Mutation trials on an antibody Fv against a Lokiarchaeota PCI domain-containing protein

The target was a PCI domain-containing protein from Candidatus Lokiarchaeota archaeon, possibly a single domain of it: MILKLKQSEKNRVLIKRTILELGTKYPRIEMKEIAEKCGELPDLIIDVLQKMIKNEEIYAAYFKTSQTVAFNQQANINEIDLLMERYNDWETTRLKKK

The starting Fv, with heavy chain (HC) and light chain (LC) each numbered sequentially: VH: QVQLQESGPGLVKPSETLSLTCTVSGGSGLGGIFWWGWIRQPPGKGLEWIGSIDAGGSTNYNPSLKSRVTISVDTSKNQFSLKMNSMTAADTAVYYCARIQPLYLDDGGGISSGYFDYWGQGTLVTVSS VL: QSALTQPPSVSGAPGQRVAISCTGSSASNVNIDDVHWYQQLPRTAPKLLIYGSSFRDSGVPDRFSGSQSGTSASLVITGLQPEDEADYFCQSYDISLRAEVFGTGTKVTVL

Modelled complex:
């Protein structure tokens, strides 16, 4: 049961890394393509993306009709060190004593 | 992280204008993709959305209140404001400001689904002679 | 009156399951596919619980869950706790009015 929680966090960290990488490479990408790259369902990708936007960890928006994520690519590039710092903080797992 | 705080008078006379200000601190202030909203709640009653504004000054209003509501933004102060004319006893309520995170945009850039992810503590406004 | 209707109250004992419905009016054009849920403890501001019908906000216990089917959305609380006694509101967007709409509200009582 504890391993299930840790696995969920690892999956979300991978998704965040992927979204951040894509947000510096492309001005837009289809949600389906992000989901395929992560090997996850679109609903999980949407949840991770929304939380990244909430925490200002990515400059992005999701367009429902085209099912496309648009990135402010230049803003993401200009702030890459700060965005990566926030991402790296999320990679730390604190479920056990370390 | 992000905090919102309402300010303004707690007592307004009938027929006069309510003026409230919400100050946003933390995060990028009024920046980003967020919209900023005013919501009210009469004592013991439900929530009613009044209107919303983005940092660029684009507004959206509750049609039932639109004729007497103006929302404005001052990005240099990280503030947005509510003016509501012709106040009556029925307007007595707790007034909240809140941040709206878009879930989806339409292809023209308008909000097609959004939710209120940070709220101010609320301020009671009483309309009494 | 409201485009989103909720039962006025529901109750349960500690540990039990309660469900709150949020039903769109057939006369309205409310986006029932994307419903958000808020908890309002006594004399406090509403707090986001669920967005996009089923996604929990950060820090919300997994005993809170949301779903959507047909013309209705649902918030379910399992393992009911005394601190869950609060008002709960759903919210969505009315496409025709271009307006945010809150549900009528539900008081949850823990017996």
């Amino acid at each position: 049961m504890i391993l299930k929680l840790k696995q969920s966090e690892k999956n979300r960290v991978l998704i965040k890394r992927t979204i951040l990488e894509l947000g510096t490479k492309y001005p837009r990408i289809e949600m389906k393509e992000i989901a395929e790259k992560c090997g996850e369902l679109p609903d999980l990708i949407i949840d991770v993306l929304q939380k990244m936007i909430k925490n200002e960890e990515i400059y992005a928006a999701y367009f429902k009709t085209s099912q496309t994520v648009a990135f402010n690519q230049q803003a993401n590039i200009n702030e890459i060190d700060l965005l990566m710092e926030r991402y790296n903080d999320w990679e730390t797992t604190r479920l056990k004593k370390k | 992280q992000v905090q919102l705080q309402e300010s303004g008078p707690g007592l307004v006379k009938p027929s006069e204008t309510l003026s409230l200000t919400c100050t946003v601190s933390g995060g990028s202030g009024l920046g980003g993709i967020f919209w900023w909203g005013w919501i009210r709640q009469p004592p013991g009653k439900g929530l009613e959305w009044i209107g919303s504004i983005d940092a660029g000054g684009s507004t959206n209003y509750n049609p039932s209140l639109k004729s007497r509501v103006t929302i404005s933004v001052d990005t240099s102060k990280n503030q947005f404001s509510l003016k509501m004319n012709s106040m009556t006893a029925a307007d007595t309520a707790v007034y909240y400001c809140a941040r709206i995170q878009p879930l989806y945009l339409d292809d023209g850039g308008g909000i097609s689904s959004g939710y209120f992810d940070y709220w101010g503590q609320g301020t009671l406004v009483t309309v009494s002679s | 009156q409201s485009a989103l209707t909720q039962p006025p109250s529901v109750s349960g004992a500690p540990g039990q399951r309660v469900a709150i419905s949020c039903t769109g009016s057939s006369a309205s054009n409310v986006n029932i596919d994307d419903v958000h849920w808020y908890q309002q403890l006594p004399r406090t501001a509403p707090k986001l619980l669920i967005y996009g019908s089923s996604f929990r906000d950060s820090g919300v216990p997994d005993r809170f869950s949301g779903s959507q089917s047909g013309t209705s959305a649902s918030l379910v609380i399992t393992g009911l706790q005394p601190e869950d006694e609060a008002d709960y509101f759903c919210q969505s967007y009315d496409i025709s009015l271009r307006a945010e709409v809150f549900g009528t509200g539900t008081k949850v009582t823990v017996l």

All structures and outcomes here were predicted by computation, and none was tested by experiment.

Trial 1 was LC F55N, in CDR-L2, where the phenylalanine lay against Asp43, Ile46 and Asp47 on a target helix. The variant ranked lower than the starting design, which remained the working design. The model could not place it reliably on the target. Asparagine is small and polar, and probably could not cover the helix surface as the aromatic ring had.

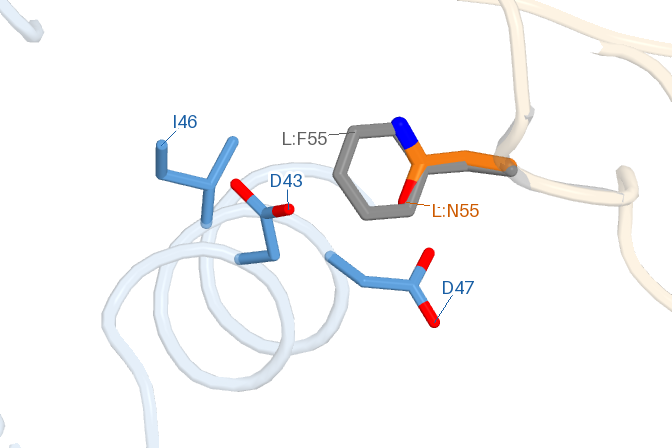
LC F55N overlaid on the starting pose beside target Asp43, Ile46 and Asp47, with the old side chain gray, the new one orange and target residues blue. In every panel, a dashed line is a polar contact in that particular model; the text counts only contacts that most of the models share.

Trial 2 moved one residue along to LC S54H. The serine had no consistent contact with the target. This mutation was predicted to be helpful and entered the working design. The histidine just reached target Asp43. Its longer side chain can donate a hydrogen bond to a carboxylate, which may suit this acidic spot, although so light a contact was only a partial explanation.

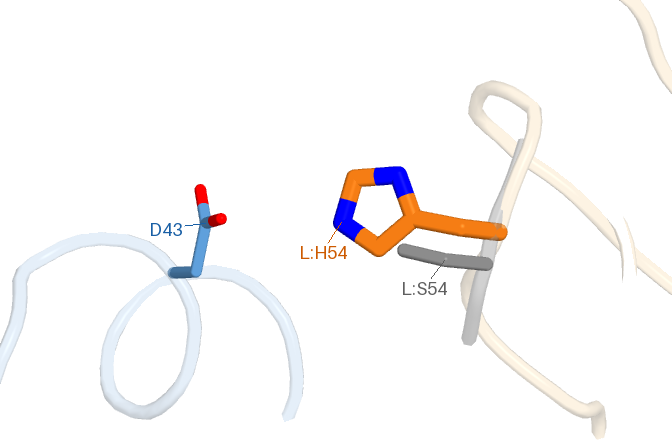
LC S54H with target Asp43.

Trial 3, HC Y115F, removed the hydroxyl from a CDR-H3 tyrosine that only grazed target Gln50 in the working design. The ranking was essentially unchanged, and the tyrosine stayed. Phenylalanine grazed Gln50 in the same way. The hydroxyl had formed a hydrogen bond to that residue in the starting model, but it appeared to contribute little.

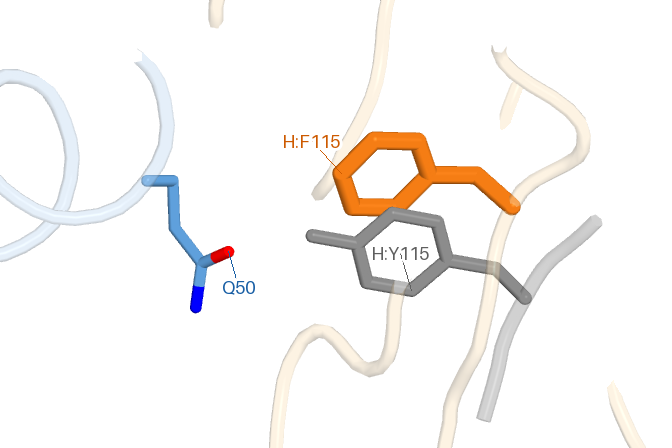
HC Y115F with target Gln50.

Trial 4 was HC D107W, also in CDR-H3, at an aspartate in slight contact with target Phe63 and Ser66. The variant was a far poorer predicted binder and was dropped. No dependable complex emerged. The old contacts were too faint to explain a loss of this size, but a bulky indole in place of a small charged group may have crowded the site or altered the loop's shape.

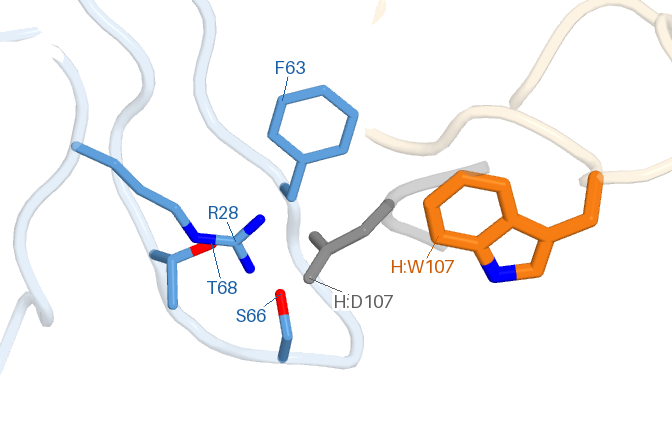
HC D107W overlaid on the working design's pose, with target Arg28, Phe63, Ser66 and Thr68.

Trial 5 combined HC S28N + HC F34N + LC F55Y. In CDR-H1, Ser28 hydrogen-bonded to target Glu56 through both backbone and side chain, and Phe34 rested on target Ile53. LC Phe55 covered target Asp43, Ile46 and Asp47. By the model, the combination was much less likely to bind, and none of it was kept. Its position on the target was uncertain. Disturbed hydrogen bonding to Glu56 and lost hydrophobic cover on Ile53 were both plausible causes, but this trial could not separate the mutations.

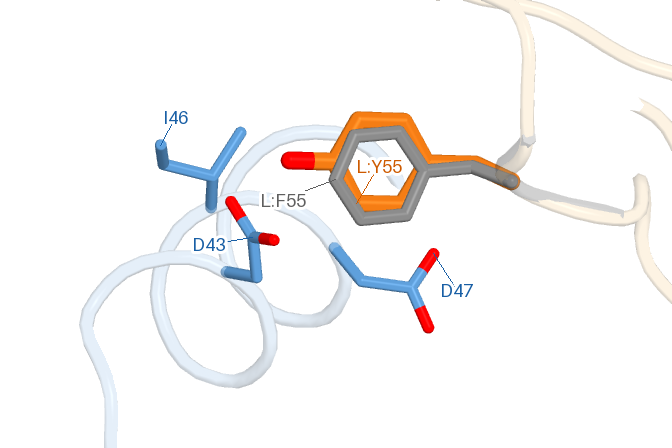
LC F55Y, one of this trial's mutations, overlaid on the working design's pose with target Asp43, Ile46 and Asp47.

Trial 6 tested HC I33Y in CDR-H1, where the isoleucine sat against Ala61 on a target strand. The mutation was predicted to be harmless but offered no gain, so it was not adopted. The tyrosine lay on target Tyr59 and Ala60 instead. There was evidently room for a ring, which seemed to exchange one packing contact for another of similar value.

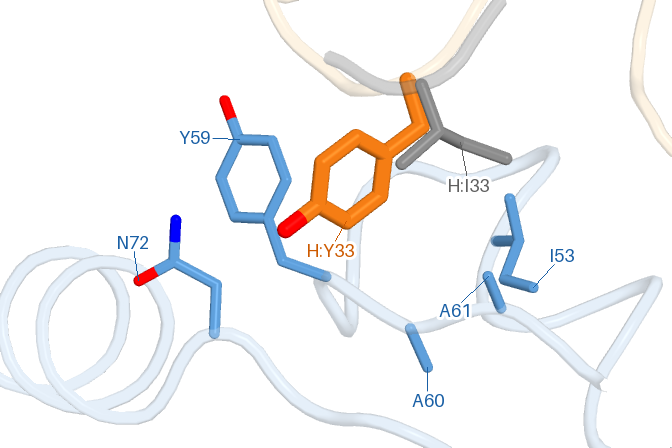
HC I33Y with target Ile53, Tyr59, Ala60, Ala61 and Asn72.

Trial 7 was HC Y104M. This CDR-H3 tyrosine made only light contact with target Tyr62 and Lys64 in the working design. The variant underperformed badly in silico and was set aside. The model gave no trustworthy arrangement for the complex. Light contacts alone did not account for this. The rigid ring may have helped position neighbouring HC Leu105, whose backbone paired with those same target residues in the starting model, and flexible methionine may have been unable to do so.

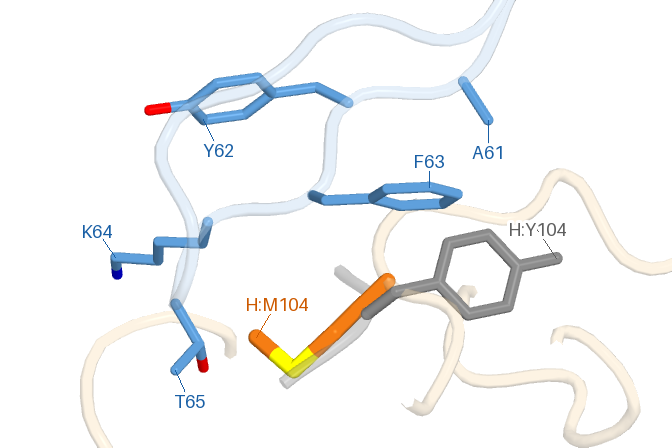
HC Y104M with target Ala61, Tyr62, Phe63, Lys64 and Thr65.

Trial 8 brought together HC I33W + HC Q101I + LC Y51H. Ile33 touched target Ala61. Gln101, in CDR-H3, hydrogen-bonded to the backbone and side chain of target Gln50 and leaned on Lys54. The framework residue Tyr51 hydrogen-bonded to target Asp47 and lay against Gln50. The set ranked lower and was not carried forward.

Trp33 spread over target Ala60, Ala61, Phe71 and Asn72, but Ile101 only brushed Gln50, Ile53 and Lys54. His51 kept the contact with Gln50 without the bond to Asp47, and HC Tyr118 came away from Lys54. The losses along the helix may have outweighed the tryptophan's extra packing, though no single mutation could be blamed.

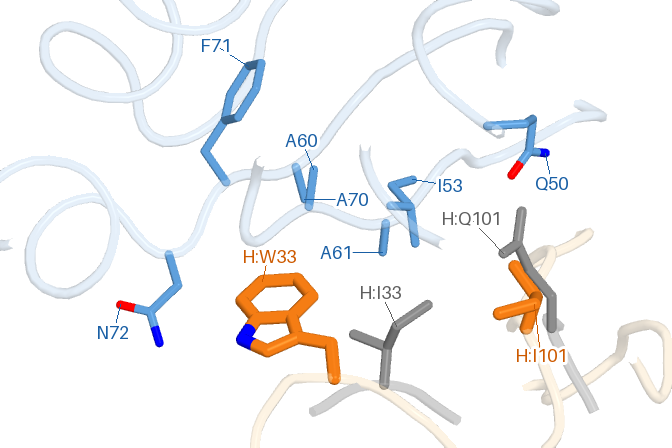
HC I33W and HC Q101I with target Gln50, Ile53, Ala60, Ala61, Ala70, Phe71 and Asn72.

Trial 9, LC D57Y, replaced a CDR-L2 aspartate that formed a salt bridge with target Lys54. It was predicted to be very harmful, and the aspartate was retained. The variant could not be docked with any certainty. Tyrosine is neutral and much larger, so the likeliest reason was the loss of a negative partner for the lysine, perhaps with some crowding.

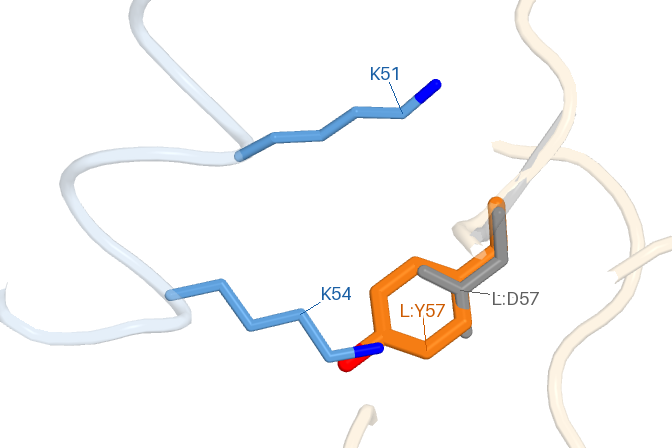
LC D57Y overlaid on the working design's pose, with target Lys51 and Lys54.

Trial 10 was HC G27H, at a CDR-H1 glycine that lay just within reach of target Glu56. The result was a poorer predicted binder, which left the working design as it was. The histidine settled against Glu56, and elsewhere HC Asp107 gained a hydrogen bond to the backbone of target Ser66. These added contacts did not explain the decline. Glycine may have allowed a backbone shape that histidine adopts less easily.

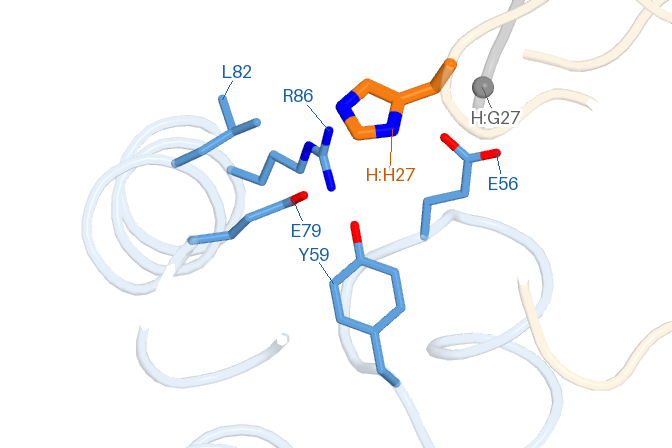
HC G27H with target Glu56, Tyr59, Glu79, Leu82 and Arg86.

Trial 11 made the substitution HC G109S in CDR-H3, where the glycine had a marginal contact with target Phe63. The variant ranked far lower and was discarded. The model found no convincing way to seat it. Little direct contact was at stake, so the cause may have lain in the loop itself, where a tight turn can require glycine and resist even a small side chain.

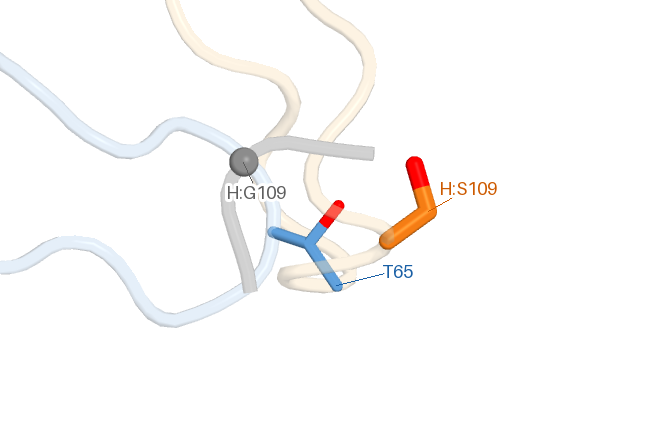
HC G109S overlaid on the working design's pose, with target Thr65.

Trial 12 returned to the isoleucine resting on target Ala61, with HC I33Q. This variant outperformed the working design in silico and replaced it. The glutamine lay against target Ile53 and Tyr59 and hydrogen-bonded to the backbone of Ile58 and Ala60. Nearby, HC Gln101 gained contact with Ile53 but lost its bond to the Gln50 side chain, and HC Arg99 came close to the like-charged Lys54. The amide probably paid for these costs by satisfying exposed target backbone, which isoleucine could not do and the aromatic residues tried here had not done.

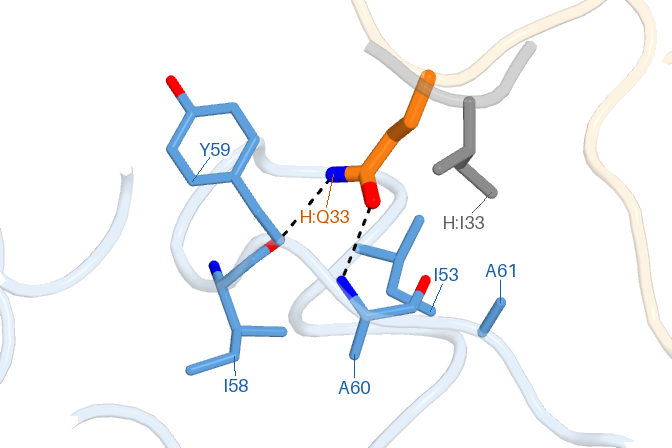
HC I33Q with target Ile53, Ile58, Tyr59, Ala60 and Ala61.

Trial 13 was HC Q101L + HC S112E + LC Y93L. Gln101 now hydrogen-bonded to the backbone of target Gln50 and lay against Ile53 and Lys54. Neither Ser112 in CDR-H3 nor Tyr93 in CDR-L3 had a lasting target contact. The combination was more likely to bind, by the model, and became the working design.

Leu101 gave up the hydrogen bond but stayed against Ile53 and Lys54. Glu112 came into faint contact with target Lys64, and Leu93 remained clear of the target. Leucine may have suited the nonpolar surface of Ile53 and the lysine's stem, and glutamate may have added attraction to Lys64, but the gain could not be assigned to any one mutation. Isoleucine at HC 101 had touched this surface only loosely in the mixed variant of trial 8, so hydrophobicity alone was not an established explanation.

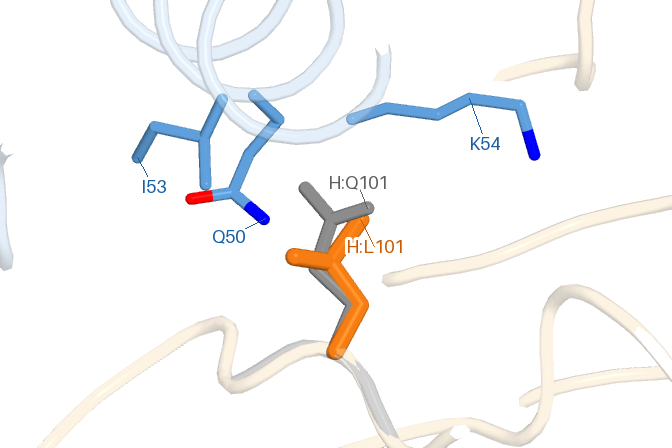
HC Q101L with target Gln50, Ile53 and Lys54.

Trial 14 examined HC G108S, at a CDR-H3 glycine with no regular target contact. The variant ranked about level with the working design and was not taken up. The serine also made no steady contact. The same substitution had been very costly at HC 109, which suggested that these adjacent glycines had different roles in shaping the loop.

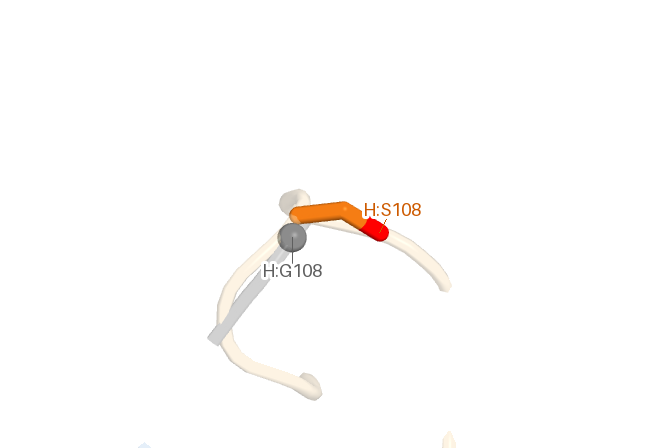
HC G108S, with no target residue near enough to be drawn.

Trial 15 was LC I32M, in CDR-L1, where the isoleucine did not engage the target. The mutation was predicted to be neutral, and the isoleucine stayed. Methionine did not engage it either, so exchanging one hydrophobic side chain for another presumably left the interface alone.

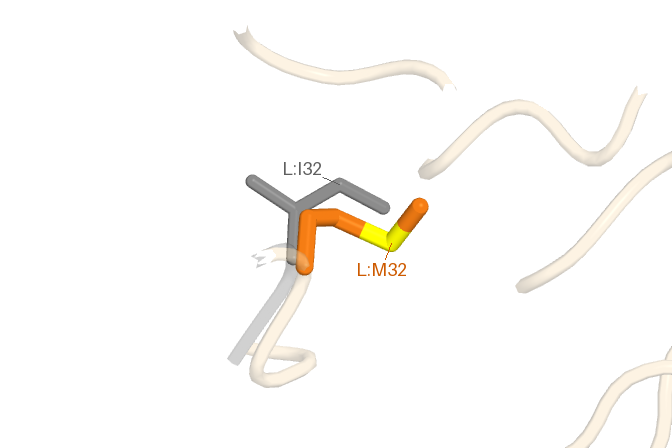
LC I32M, with no target residue in drawing range.

Trial 16, LC I95R, changed a CDR-L3 isoleucine that had no persistent contact with the target. Predicted binding was much the same, and the working design was unchanged. The arginine found no target partner. Even a new positive charge seemed to matter little at this position.

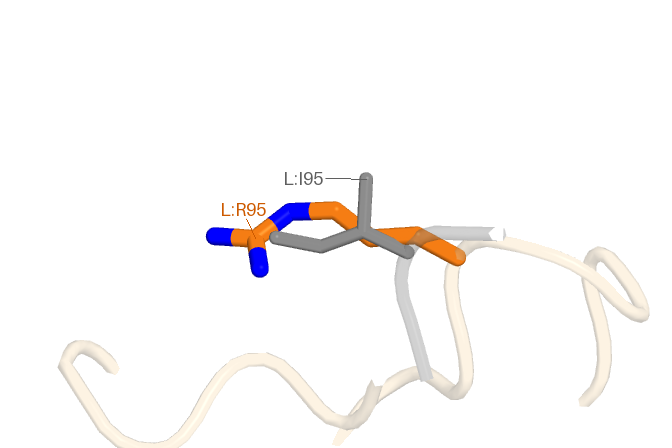
LC I95R, with no target residue close enough to show.

Trial 17 revisited the phenylalanine lying across target Asp43, Ile46 and Asp47, with LC F55I. The variant underperformed in silico and was not kept. Isoleucine retained only the contact with Asp47, and LC Tyr51 lost its hydrogen bond to that residue. Taken with the asparagine result, this suggested that the site needed the breadth of a flat ring, which a branched hydrophobic side chain could not supply.

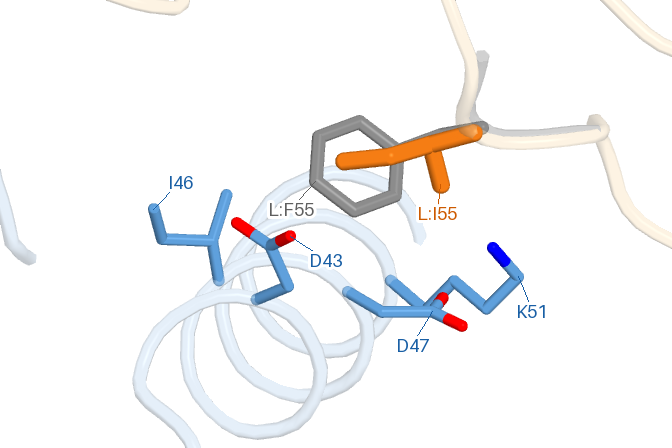
LC F55I with target Asp43, Ile46, Asp47 and Lys51.

Trial 18 applied LC F55Y alone to the same phenylalanine and its contacts with target Asp43, Ile46 and Asp47. It ranked about the same, so phenylalanine was retained. Tyrosine preserved that packing and added hydrogen bonds to the backbone and side chain of Asp43, while LC His54 settled against Asp43 too. The ring appeared to be what counted, and the new bonds may only have replaced bonds to water. This also pointed to the HC mutations as the likelier trouble in trial 5, although the working design had changed since then.

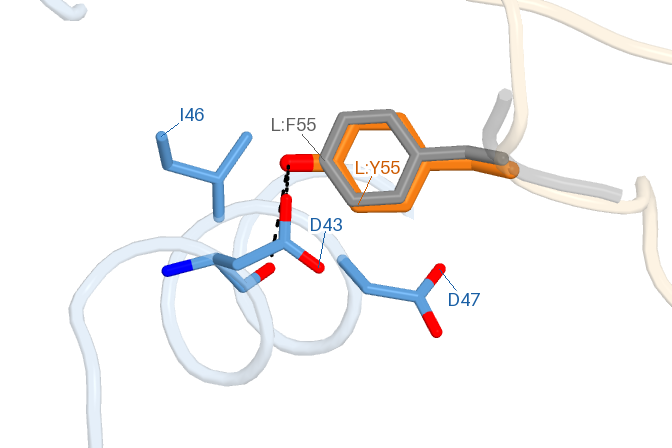
LC F55Y with target Asp43, Ile46 and Asp47.

The best design overall was the one from trial 13, carrying HC I33Q + HC Q101L + HC S112E + LC S54H + LC Y93L. It ranked far higher than the start, and its interface was modelled with confidence.

Its sequence was: VH: QVQLQESGPGLVKPSETLSLTCTVSGGSGLGGQFWWGWIRQPPGKGLEWIGSIDAGGSTNYNPSLKSRVTISVDTSKNQFSLKMNSMTAADTAVYYCARILPLYLDDGGGIESGYFDYWGQGTLVTVSS VL: QSALTQPPSVSGAPGQRVAISCTGSSASNVNIDDVHWYQQLPRTAPKLLIYGSHFRDSGVPDRFSGSQSGTSASLVITGLQPEDEADYFCQSLDISLRAEVFGTGTKVTVL

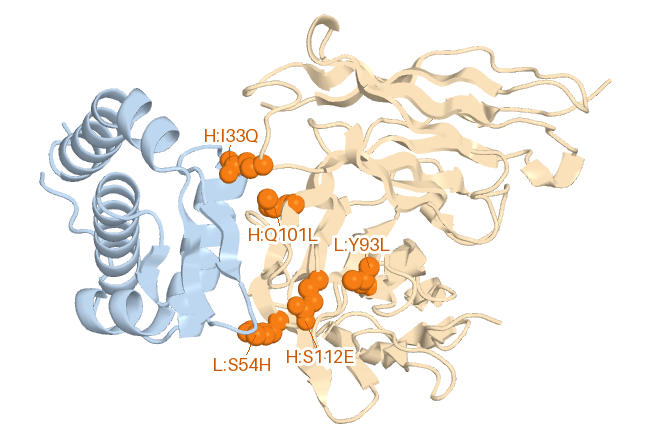
The whole final complex, with the target pale blue, the binder pale orange and the side chains that differ from the start as orange spheres.

Along the target helix, the predictions favored an aromatic ring at LC 55 over Asp43, Ile46 and Asp47. Hydrogen-bond donors flanked it in the final model, with LC His54 bonding to Asp43 and LC Tyr51 to Asp47. Target Lys54 appeared to need an acidic partner at LC 57, and it also formed a salt bridge with HC Asp117 and lay against HC Tyr118. HC Leu101 and Phe34 covered target Ile53, although neither was tested alone.

At the target's adjoining loop and strand, the predictions favored glutamine at HC 33, which could both pack and bond to the backbone of Ile58 and Ala60, while HC Ser28 held Glu56. They also favored keeping tyrosine at HC 104 against target Tyr62 and Lys64, beside the backbone pairing made by HC Leu105. Lys64 had an acidic partner in LC Asp34.

The changes to avoid, by the model, were removing the ring at LC 55 or HC 104, replacing the acid at LC 57 or HC 107 with a bulky aromatic, and adding side chains at HC Gly27 or Gly109. The substitutions tried at HC 108, HC 115, LC 32 and LC 95 made little difference. Extra contacts alone did not reliably raise the ranking, and some residues with very little target contact seemed important for holding the loops in shape.